Fitting a nanobody to a helical face of a Moorella PIN domain protein

A binder at this site had to cover nonpolar surface without stranding the charges beside it. The target, a PIN domain protein from Moorella, presented helices on which alanine, leucine, methionine and tyrosine lay next to lysine and glutamate. Burying nonpolar side chains is generally favorable, whereas taking water away from a charged group is costly unless a polar partner replaces it. Nothing was tested at the bench: all structures and changes in binding were computed predictions.

Target sequence: MDAVVDASAILCAYFPDELSSKAKKLMLDYALGRTNLFGPRLLALELINACLVASRRRRINDEVFIKTAKEITALQIAWIDVEQEAERIFSLSRKYQISAYDTAYIAAAQIKGCELFTADQRLHNAVKKDLKFVRLLSEYP

Starting nanobody: QVQLQESGGGLVQAGGSLRLSCAVSGIISEYDPMYWYRQAPGKQRELVAIIIGSHLQLYADSAKGRFTISRDNTKNTVYLQMDNLKPEDTAVYYCNARKGSVQYWGQGTQVTVSS

Residues were numbered sequentially along each chain, not by an antibody scheme. In the starting model, most contacts came from the nanobody's second binding loop, CDR2. Its L56 lay against target A13, Y14 and M27, its L58 against K24, M27 and L28, its I50 against A31 and L32, and its I52 against Y30. Binder S54 and H55 hydrogen bonded to target E71. In CDR1, P33 rested on target A31 and Y35 hydrogen bonded to that residue's backbone, while framework L47 met target L32.

1. The first candidate carried G53P and L58Q, and was predicted to bind much worse than the start. Binder G53 had only grazed target E71, whereas L58 had covered target K24, M27 and L28. The mutant could not be placed reliably, so any explanation was an inference: glutamine may have put a polar amide on a greasy patch, or proline may have restricted the loop backbone. Neither mutation was kept.

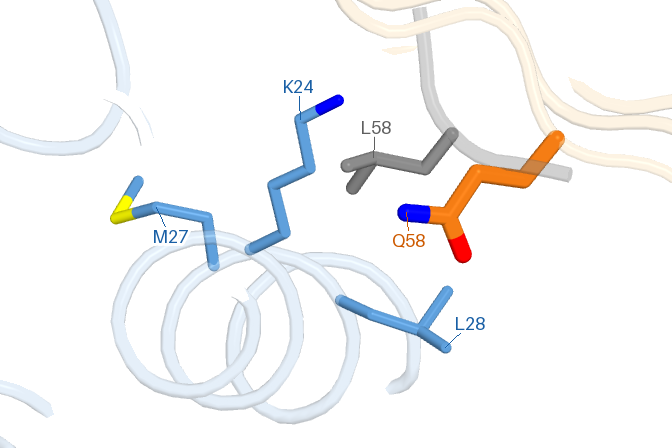
Binder L58Q beside target K24, M27 and L28, with the old side chain gray, the new one orange and target residues blue. In every panel, a dashed line is a polar contact in that particular model; only those that persist from model to model count as bonds in the text.

2. With G53K and L56M, predicted binding was reduced, and the starting design stayed. A lysine near target E71 could in principle form a salt bridge, but no dependable model of the complex emerged to support one. Methionine, though nonpolar, is more flexible than leucine and may have fitted less well against target A13, Y14 and M27.

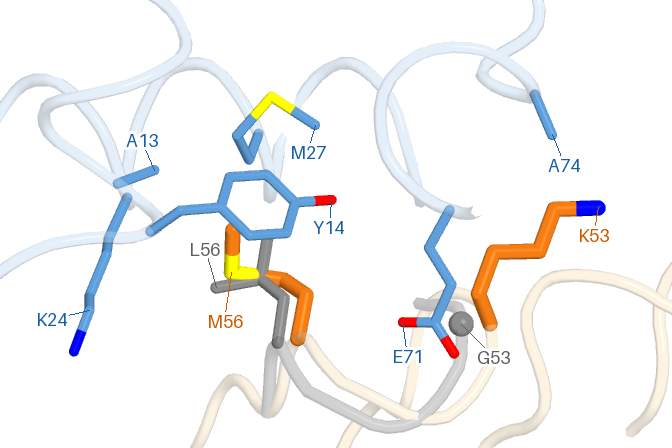
Binder L56M and G53K, with target residues including A13, Y14, M27 and E71.

3. Together, I50T, I52Y and L58M were predicted to destabilize the complex severely, and were dropped. The original side chains had covered a largely nonpolar stretch of the target, from K24 to L32. Where their replacements sat was uncertain. Added polarity at binder position 50, a bulky ring at 52 or lost branching at 58 could each have disturbed the fit.

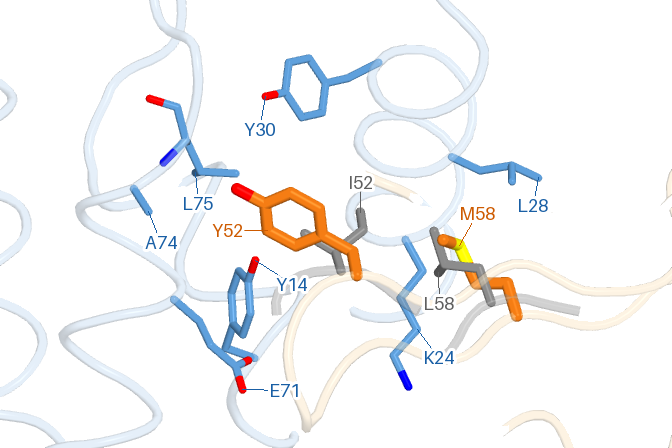
Binder I52Y and L58M, with target residues including K24, L28 and Y30.

4. The pair L56P and L58V was predicted to impair binding and was not retained. Both leucines had leaned on target M27 and its neighbors. The candidate's own contacts could not be established, but both replacements had shorter reach, and proline may also have bent CDR2.

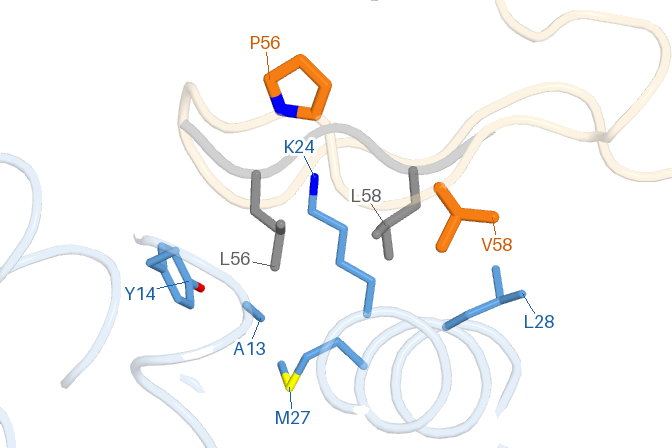
Binder L58V and L56P, overlaid on the earlier design's pose, near target A13, Y14, K24, M27 and L28.

5. Predicted binding was sharply reduced by G53D, S54Y and R98Y, so the start remained the best design so far. Binder S54 had hydrogen bonded to target E71 through both side chain and backbone, while R98 in CDR3 had skimmed target Y30, A31, G33 and Q76. No trustworthy arrangement was found for the mutant. Aspartate may have repelled E71, and tyrosine may have been too large to replace the serine.

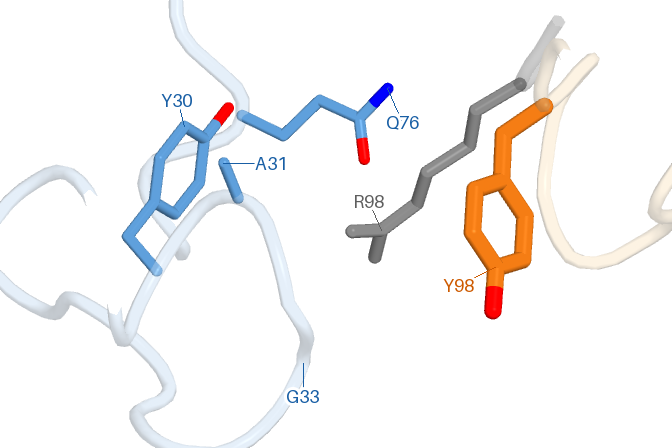
Binder R98Y, superimposed on the earlier design's pose, near target Y30, A31, G33 and Q76.

6. A candidate with L58K and G100I was predicted to bind worse and was set aside. Binder G100, in CDR3, had made only glancing contact with target Q76. Lysine at binder position 58 would have brought positive charge toward target K24 and the nonpolar M27 and L28, a plausible penalty, although the new binding geometry was unresolved.

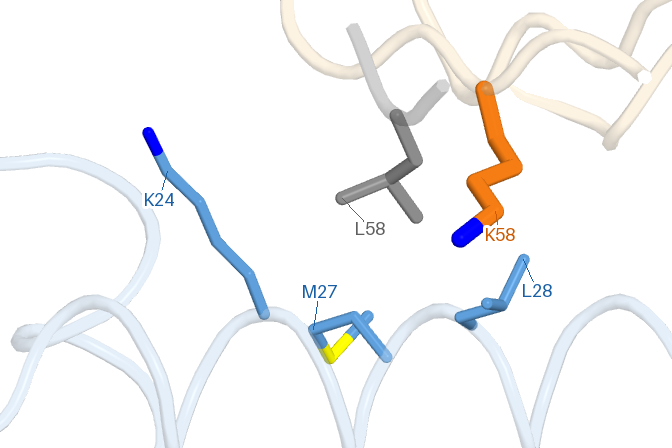
Binder L58K with target K24, M27 and L28.

7. Combining Y35E, G53D and L58N was predicted to impair binding greatly, and none was carried forward. The mutations removed the tyrosine that had bonded to the backbone of target A31 and the leucine that had covered target M27 and L28, and added an acid near target E71. With no reliable structure, these possible costs could not be separated.

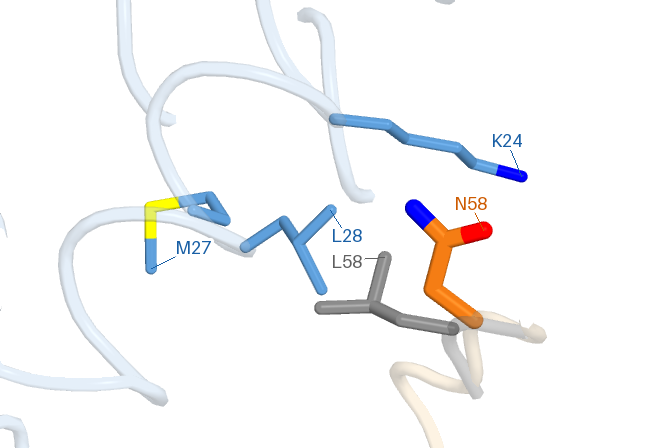
Binder L58N, placed on the earlier design's pose, beside target K24, M27 and L28.

8. With D32E, P33I and R98E, predicted binding was greatly improved, and this candidate became the best design so far. Binder I33 rested on target A31, as proline had. Binder D32 and R98 had both brushed target Q76, whereas neither new glutamate held a lasting contact. Isoleucine may have covered the alanine better or relaxed the CDR1 backbone, but the contacts did not explain so large a gain.

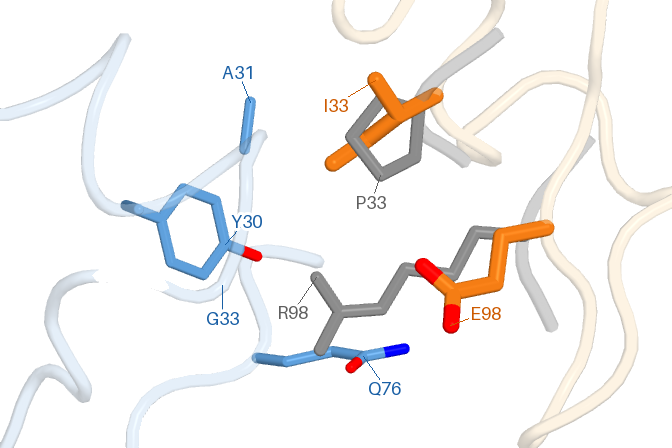
Binder P33I and R98E with target Y30, A31, G33 and Q76.

9. Adding E30P and H55L was predicted to stabilize the complex, and both were carried forward. Binder position 30 had no persistent contact before or after. At 55, leucine gave up histidine's side-chain hydrogen bond to target E71 but kept the backbone one, and its packing extended from K67 and E71 to include Y14 and T68. Binder S54 also gained a hydrogen bond to target K67. These additions may have outweighed the lost bond, though a contribution from proline could not be excluded.

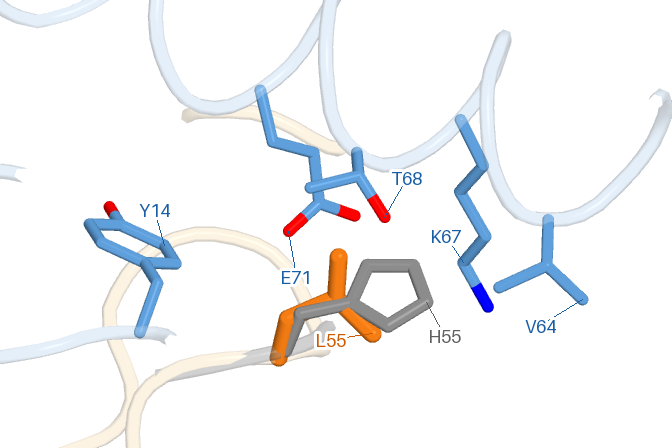
Binder H55L among target Y14, V64, K67, T68 and E71.

10. Against this new best design so far, I33V with L58E was predicted to bind much worse and was rejected. Binder E58 formed a salt bridge with target K24 but lacked leucine's contacts with M27 and L28. The nanobody shifted, and its V33 met target L28 and L32 instead of A31. Some other contacts appeared, but binder Y35 lost its hydrogen bond and L47 left target L32. The ion pair apparently could not repay the disrupted packing.

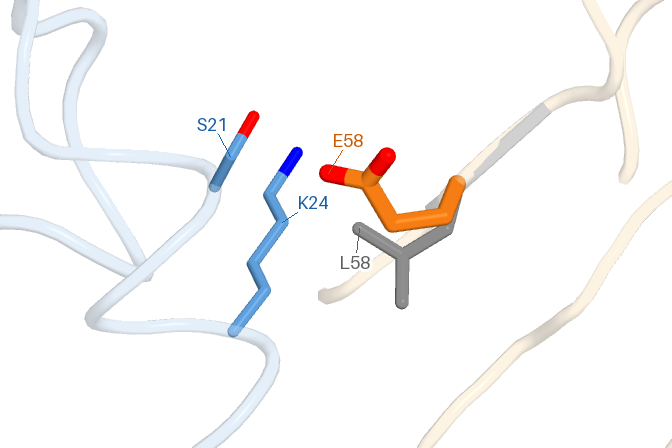
Binder L58E near target S21 and K24, with the old binder overlaid on the new pose.

11. The mutations Y31L and L56Y were predicted to destabilize the complex strongly, and were discarded. In the best design so far, binder Y31 in CDR1 lay across target K70, E71 and A74. The mutant's placement was uncertain. Leucine may not have spanned that surface, and tyrosine may have crowded the space that L56 had occupied by target A13, Y14 and M27.

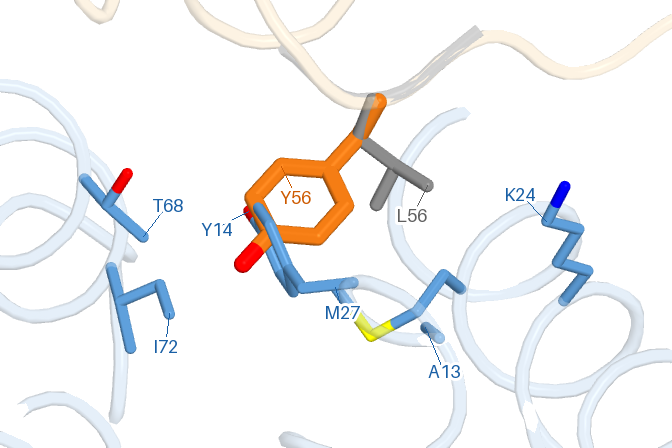
Binder L56Y, laid over the earlier design's pose, with target residues including A13, Y14 and M27.

12. For Y31F and L55F, predicted binding was greatly reduced, and neither was adopted. Binder F31, lacking only the hydroxyl, no longer engaged the target consistently. Binder F55 kept the backbone hydrogen bond and the packing against target K67, T68 and E71, but lost Y14. Greater hydrophobicity therefore did not bring more contact at either position.

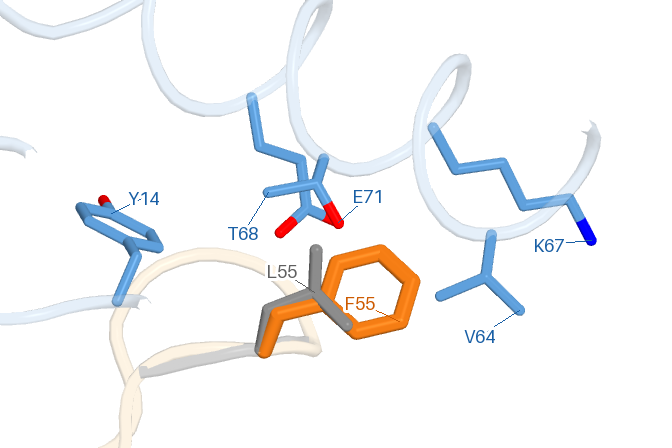
Binder L55F among target Y14, V64, K67, T68 and E71.

13. The candidate bearing Y31S and L58V was predicted to bind worse and went no further. Of the earlier target partners, serine retained only A74 and valine only L28. Binder I52 picked up target M27, but this seemingly did not offset the surface that the shorter side chains left uncovered.

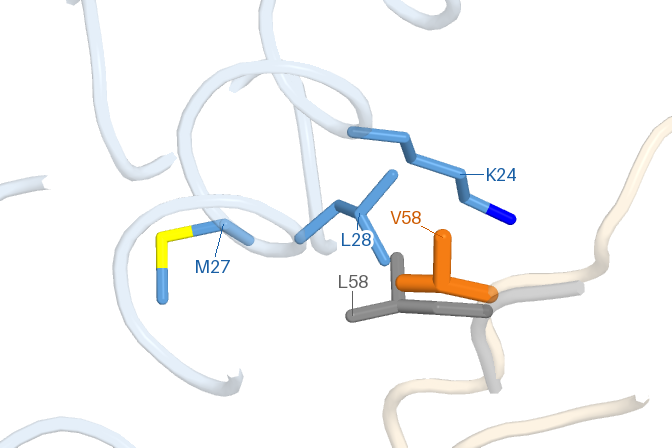
Binder L58V beside target K24, M27 and L28.

14. Introducing P30D and L56F was predicted to impair binding severely, so both were dropped. Binder position 30 still had no stable partner. Phenylalanine met target A13, Y14 and M27, as leucine had, but the nanobody moved: its Y31 lost target E71 and A74, and its L47 lost target L32. The larger ring may have been accommodated at the expense of contacts elsewhere.

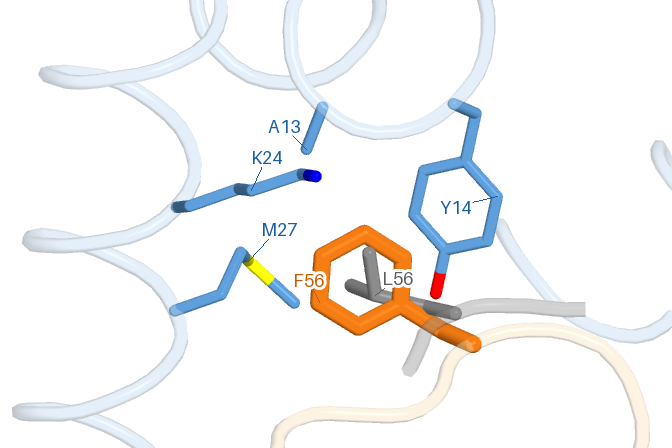
Binder L56F with target A13, Y14, K24 and M27.

15. With E98R and V102D, both in CDR3, predicted binding was improved, giving a new best design so far. The restored arginine lightly touched target A31 and L32, while binder position 102 made no sustained contact in either form. Such sparse contacts left the gain unexplained. The result did suggest that R98E had not been essential to the improvement in candidate 8.

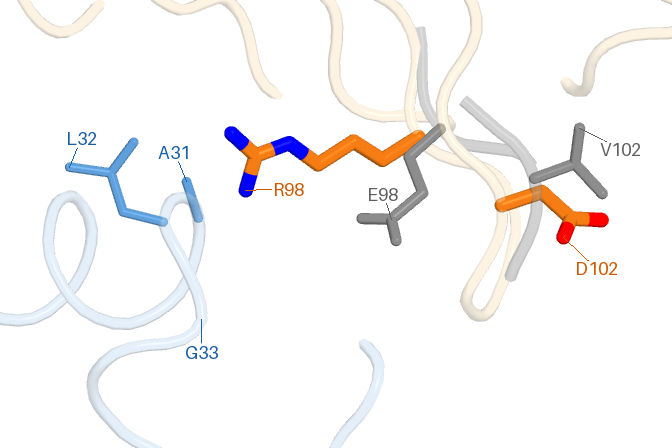
Binder E98R and V102D with target A31, L32 and G33.

16. The combination G53R, L55S and R98Y was predicted to destabilize the complex and was not kept. Binder R53 settled against target E71 and A74, and S55 added a side-chain hydrogen bond to E71 but kept only Y14 as a packing partner. Binder Y98 held no lasting contact. Although binder E32 gained a hydrogen bond to target Y30, binder Y31 lost target E71 and A74, and L56 lost target K24. Arginine may have displaced Y31, and the new polar bonds apparently did not compensate for the lost packing.

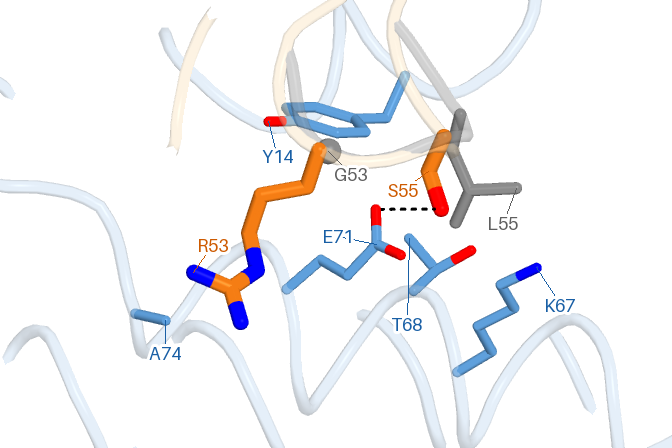
Binder L55S and G53R with target Y14, K67, T68, E71 and A74.

The best design overall was candidate 15, which was predicted to bind much better than the start and had a confidently modelled interface. It carried E30P, D32E, P33I, H55L and V102D, with position 98 back at its original arginine.

Final nanobody: QVQLQESGGGLVQAGGSLRLSCAVSGIISPYEIMYWYRQAPGKQRELVAIIIGSLLQLYADSAKGRFTISRDNTKNTVYLQMDNLKPEDTAVYYCNARKGSDQYWGQGTQVTVSS

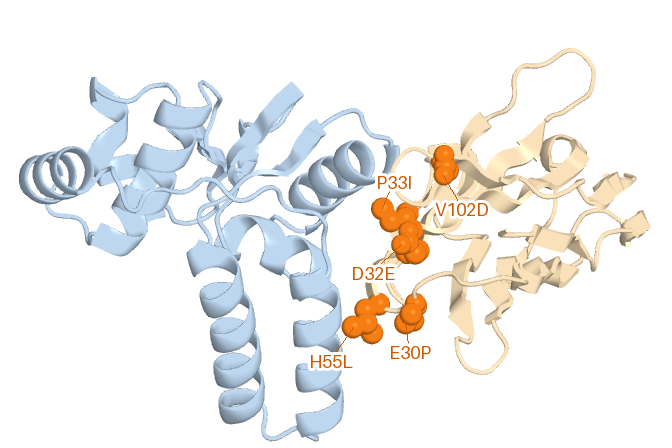
The whole final complex, with the target pale blue, the binder pale orange and side chains that differ from the start as orange spheres.

The predictions favored a binder that met this target with medium-sized, branched nonpolar side chains, although no mutation was tried alone and each residue's role was inferred. In CDR2, that meant L55 against target Y14, K67, T68 and E71, L56 against A13, Y14, K24 and M27, and L58 against K24, M27 and L28. Binder I33, L47, I50 and I52 covered the neighboring patch of target L28, Y30, A31 and L32, and Y31 lay over target E71 and A74. The favored polar contacts ran from the small binder S54 to target K67 and E71, and from binder Y35 to the backbone of target A31. The predictions argued against replacing binder G53 or Y31, placing aromatic rings at 55 or 56, and substituting shorter, more flexible or polar side chains for the CDR2 leucines, even in exchange for a new hydrogen bond or salt bridge.